# An antibody Fv against a Mesorhizobium DUF3601 protein

The target was a DUF3601 domain-containing protein from an unclassified Mesorhizobium.

Target sequence: MRIRNSGLKKVYDVYAIAVHTREDWVFKDRVIFYIAEEGQVGLSVEKLSEVEIIDNEIGQDFRFQFMRDGSGFMILSGHFTDTDHLARLMDLDHQTLIAFEAARAMHASRKKR

Starting heavy chain (HC) and light chain (LC), each numbered sequentially: VH: EVQLVESGGGLVQPGGSLRLSCAASGFDVEFYGMSWVRQAPGKGLEWVSVIATTGTIYYADSVKGRFTISRHNSKNTLYLQMNSLRAEDTAVYYCARGYYFYYVWGQGTTVTVSS VL: DIVMTQSPSFLSASVGDRVTITCRASQGIDDYLAWYQQKPGKAPKLLIYAADTLLSGVPSRFSGSGSGTEFTLTISSLQPEDFATYYCQQYYSAPPVTFGQGTKLEIK

All structures and binding outcomes here were predicted by computation, and none was measured.

## Contacts with the target's helices and strands

The first design, HC T53Y, was computed to be strongly favorable. In CDR-H2, threonine had rested against target M90 and D91 and made two hydrogen bonds to D91. Tyrosine kept the M90 contact and the bond from its own backbone to D91, while reaching target A87 and hydrogen bonding to target Y34. The long ring probably helped by spanning from helix to strand. This design became the template.

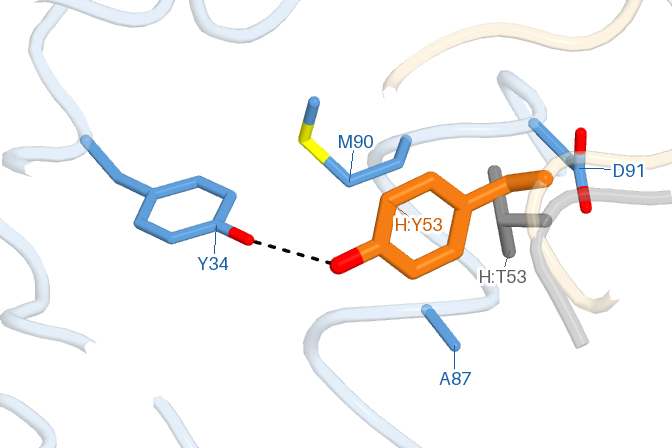
HC T53Y beside target Y34, A87, M90 and D91, with the old side chain in gray, the new one in orange and target residues in blue. Only one of the repeated predictions is pictured each time, with dashes for its possible hydrogen bonds; the text follows the consensus of the predictions, so the two can differ.

LC Y32L was expected to reduce affinity sharply. Leucine lay against target H94, as the CDR-L1 tyrosine had, but nearby LC Y91 lost both its packing and its hydrogen bond with that histidine. LC Y49 also slipped away from target E101. These shifts accompanied the penalty without establishing its cause.

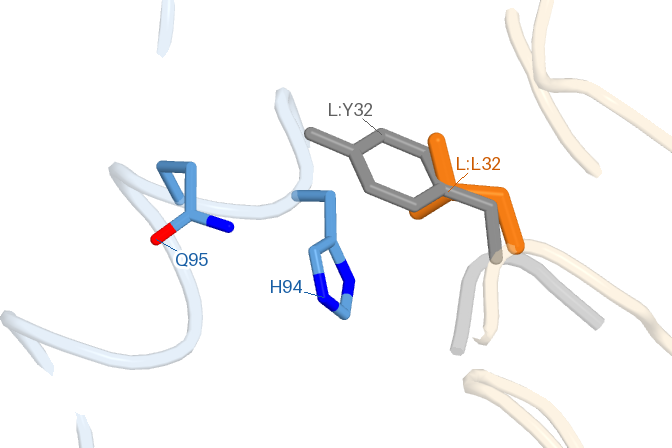
LC Y32L with target H94 and Q95.

The combination HC Y53H + LC A50I + LC L55F was computed to be highly unfavorable. Histidine retained the contacts with target A87, M90 and D91 but lacked the bond to target Y34. In CDR-L2, LC I50 settled against target H94 and I98, and LC F55 against target V41, where the original residues had only grazed them. LC Y49 lost its hold on target E101. The added packing did not yield a better design, although no single mutation could be blamed.

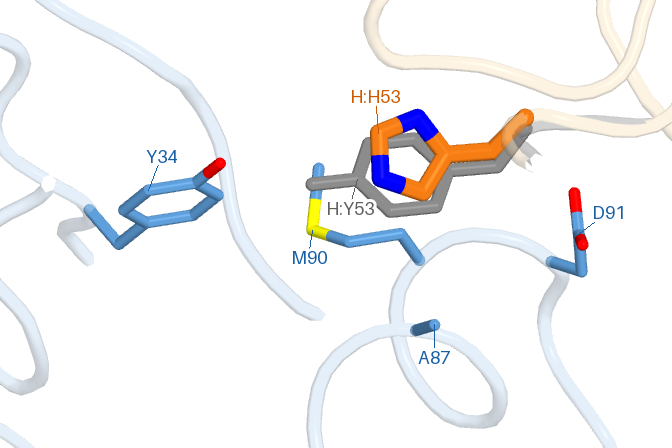
HC Y53H with target Y34, A87, M90 and D91.

For HC F31N, a large drop in affinity was expected. The CDR-H1 phenylalanine had covered target I32 and V45, two hydrophobic strand residues, whereas asparagine reached only V45. A small polar amide was probably a poor cover for this patch. The contacts between LC Y49 and target E101 disappeared too.

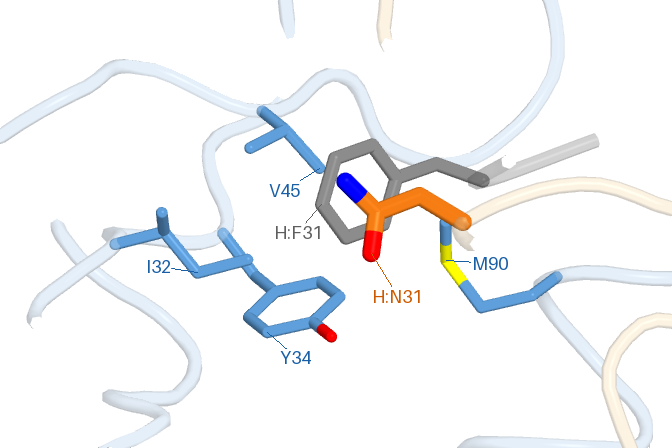
HC F31N with target I32, Y34, V45 and M90.

LC Y91L was computed to be unfavorable. The CDR-L3 tyrosine had both pressed against target H94 and hydrogen bonded to it, but leucine hardly reached it. A ring bearing a hydroxyl seemed better suited to histidine, which is itself flat and polar. LC Y49 again let go of target E101.

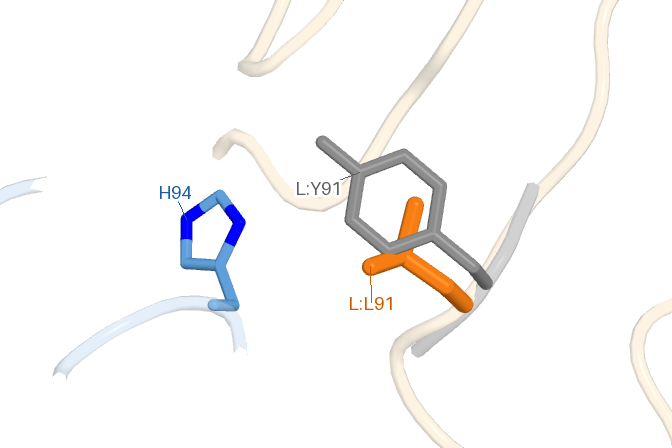
LC Y91L with target H94.

## CDR-H1 from edge to center

HC E30Q left the expected affinity essentially unchanged. Glutamate had only brushed target W25 and F27, while the uncharged glutamine lay against F27. That extra loop contact apparently mattered little by itself, and the mutation was not kept.

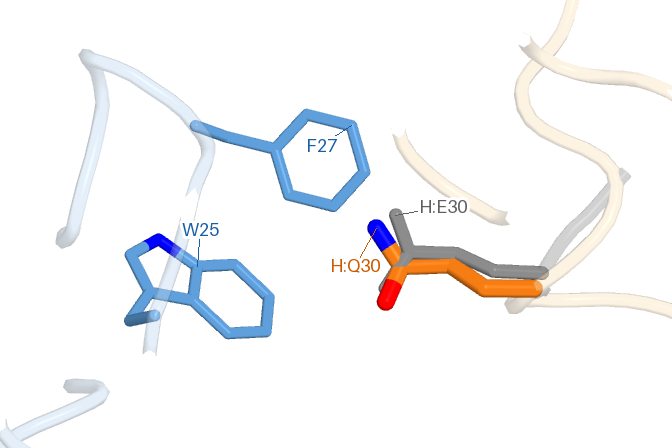
HC E30Q with target W25 and F27.

HC D28G was likewise computed to be neutral. Aspartate had formed a salt bridge with target K47, and glycine made no lasting contact. Exposed salt bridges often contribute little because water competes for both charges, which may have been the case here. The template kept its aspartate.

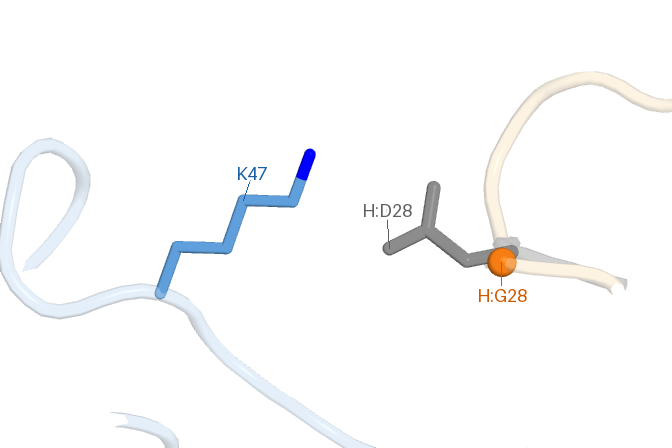
HC D28G with target K47.

With HC F31I, affinity was expected to fall steeply. Isoleucine touched target V45 but lost the phenylalanine's contact with target I32, and LC Y49 parted from target E101. Since hydrophobic isoleucine fared much like polar asparagine, the position seemed to need the reach and flat face of an aromatic ring.

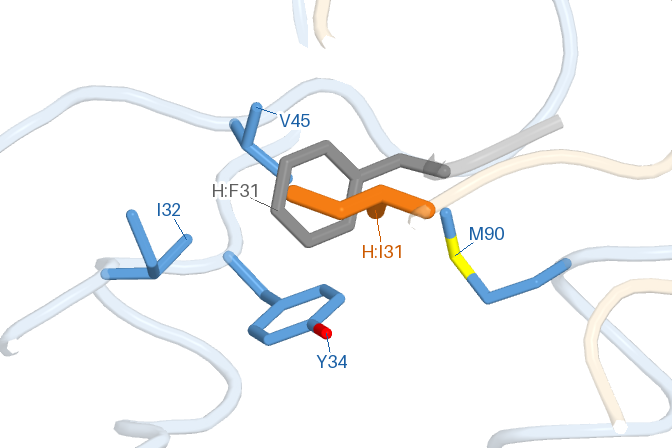
HC F31I with target I32, Y34, V45 and M90.

## CDR-H3 and the stretch from target D91 to L97

HC Y99R was expected to enhance affinity. Tyrosine had simply leaned on target D91, whereas arginine kept that packing and added a salt bridge. HC Y100 also gained contact with D91 and HC S74 with target F27, although the HC G33 backbone lost its bond to D91. Placing a positive charge beside an acid already surrounded by the binder plausibly explained the gain. This design became the new template.

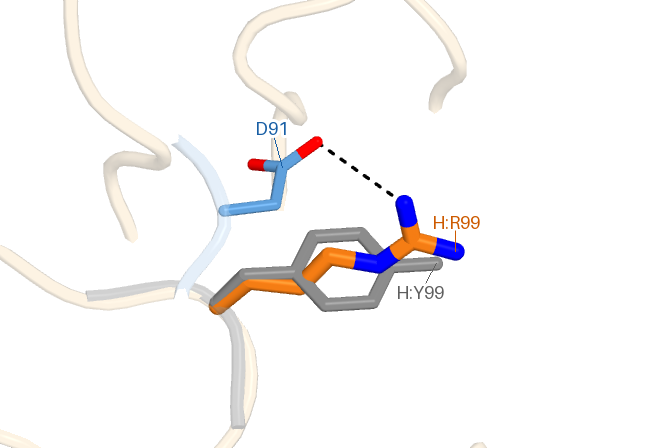
HC Y99R with target D91.

HC A52K + HC Y53T + HC Y103L was computed to be very unfavorable. Lysine, like alanine before it, scarcely met target D91. Threonine regained its second bond to D91 but gave up target Y34 and A87, while leucine kept the tyrosine's contact with target V41 and added target L92. Both the HC R99 salt bridge and the LC Y49 contacts with target E101 vanished. Undoing the earlier gain at HC 53 probably contributed, but the three effects could not be separated.

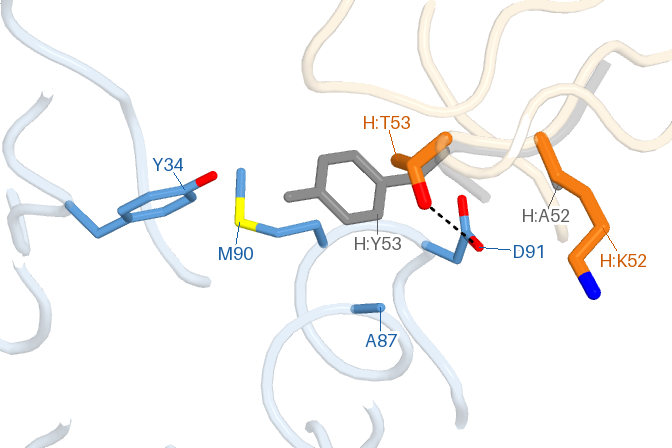
HC Y53T + HC A52K with target Y34, A87, M90 and D91.

A reduction in affinity was expected from HC F101I. Phenylalanine had bridged target L92 and L97, and isoleucine reached only L92. Elsewhere, HC Y100 lost target L92, HC S74 lost target F27, and LC Y49 lost its bond to target E101. The shorter, branched side chain probably underfilled the space beside the two leucines.

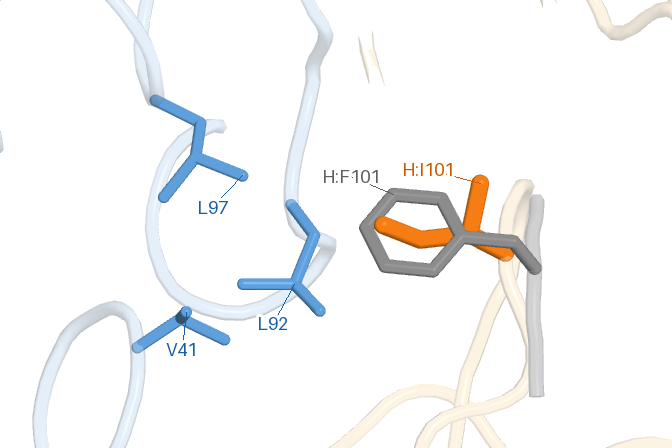
HC F101I with target V41, L92 and L97.

HC F101K was also computed to be unfavorable. Lysine hydrogen bonded to the backbone of target L92 but gave up the ring's packing on both leucines, and HC S74 and LC Y49 lost their contacts with target F27 and E101, respectively. As with isoleucine, leaving L97 behind seemed costly, and a polar bond did not compensate.

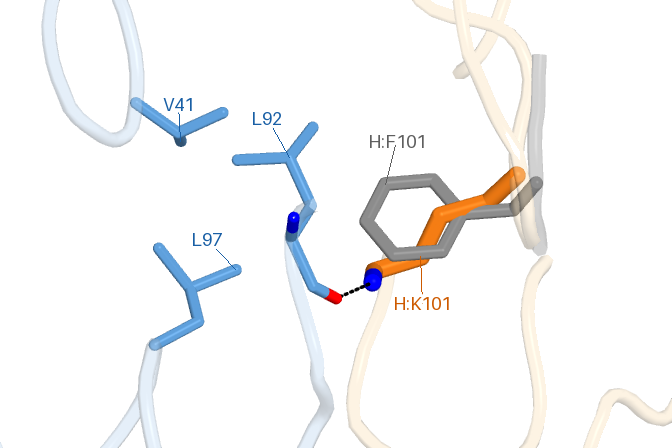
HC F101K with target V41, L92 and L97.

LC Y32I made no appreciable difference to the expected affinity and was not adopted. Isoleucine stayed against target H94, while LC Y91 lost its contacts with that residue and HC S74 left target F27. Leucine at this position had disrupted LC Y91 in the same way on the earlier template, so the contacts did not explain why only leucine carried a large penalty.

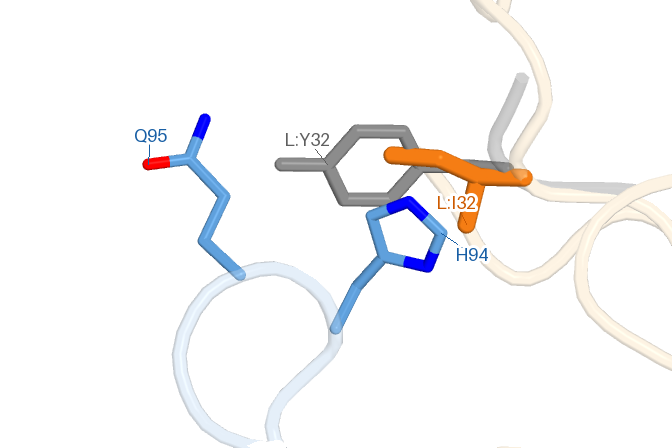
LC Y32I with target H94 and Q95.

## CDR-H1 along the target's strands

Together, HC E30Q + HC F31Y + HC Y103V were computed to be favorable. Glutamine picked up target F27, where glutamate had made no stable contact. Tyrosine preserved the aromatic cover over target I32 and V45 and added a hydrogen bond to target H20. Valine gave up target V41 and only skimmed target L92. The new bond was a plausible source of the gain, since HC E30Q alone had been neutral earlier, but HC F31Y was never tested by itself. All three mutations entered the template.

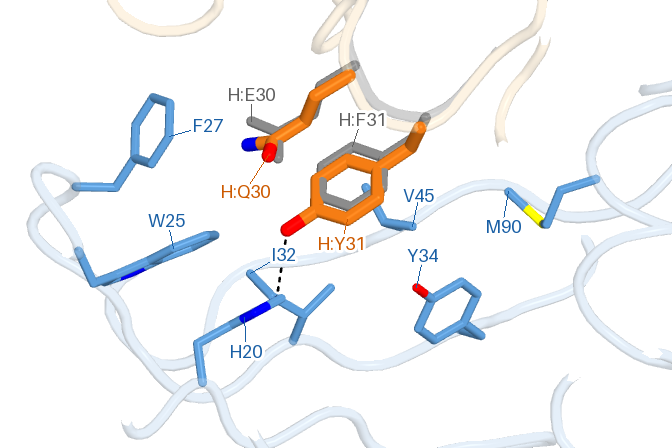
HC F31Y + HC E30Q with target H20, F27, I32 and V45.

HC Y32S + HC Y53W + LC S56T was expected to reduce affinity greatly. Serine lost the tyrosine's packing on target M90 and its bond to the backbone of target L43. Tryptophan kept target A87, M90 and D91 but, like histidine earlier, made no bond to target Y34. LC T56 touched target G39 just as serine had, and HC R97 gained a bond to target Q40. Either tyrosine replacement, or both, could have driven the decline.

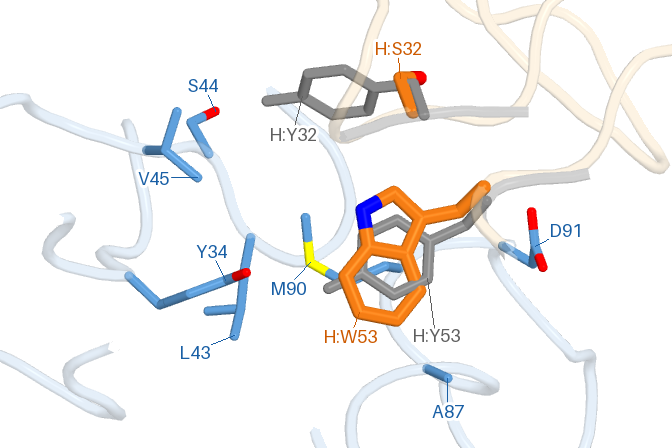
HC Y53W + HC Y32S with target Y34, L43, A87, M90 and D91.

HC Y32H was computed to be about neutral, so the template stood. Histidine made only glancing contact with target L43, S44 and M90, giving up the tyrosine's hydrogen bond and close packing, while LC L55 gained contact with target V41. The bond to the L43 backbone therefore appeared dispensable, at least with a ring still in place.

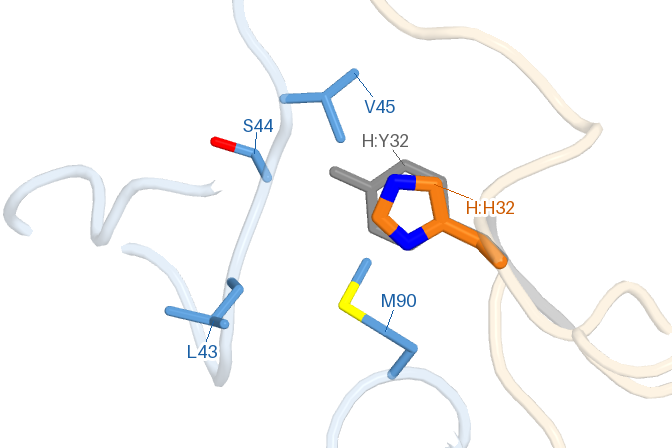
HC Y32H with target L43, S44, V45 and M90.

## The interface as a whole

The best design carried HC E30Q + F31Y + T53Y + Y99R + Y103V and an unchanged LC. Its interface was predicted with confidence, and it was expected to have much higher affinity than the starting antibody.

Final sequences: VH: EVQLVESGGGLVQPGGSLRLSCAASGFDVQYYGMSWVRQAPGKGLEWVSVIAYTGTIYYADSVKGRFTISRHNSKNTLYLQMNSLRAEDTAVYYCARGRYFYVVWGQGTTVTVSS VL: DIVMTQSPSFLSASVGDRVTITCRASQGIDDYLAWYQQKPGKAPKLLIYAADTLLSGVPSRFSGSGSGTEFTLTISSLQPEDFATYYCQQYYSAPPVTFGQGTKLEIK

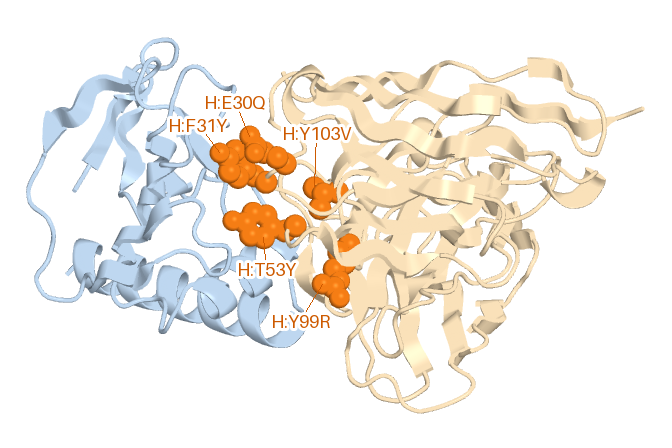
The final complex, with the target in pale blue, the binder in pale orange and side chains that differ from the start as orange spheres.

The predictions favored aromatic side chains over the target's hydrophobic patches, with polar partners close by. At HC 53 they favored tyrosine, covering target A87 and M90 and bonding to Y34. HC 31 called for phenylalanine or tyrosine over target I32 and V45, and HC 101 for phenylalanine across target L92 and L97. Arginine at HC 99 suited target D91, and tyrosine at LC 91 suited target H94.

HC 28 and HC 30 were more forgiving, HC 32 tolerated histidine, and LC 32 gave mixed results. The predictions argued against replacing the rings at HC 31, HC 101 or LC 91 with the non-aromatic side chains tried. They also cautioned against disturbing LC Y49, whose contact with target E101 weakened in most unfavorable designs, although it was never mutated directly.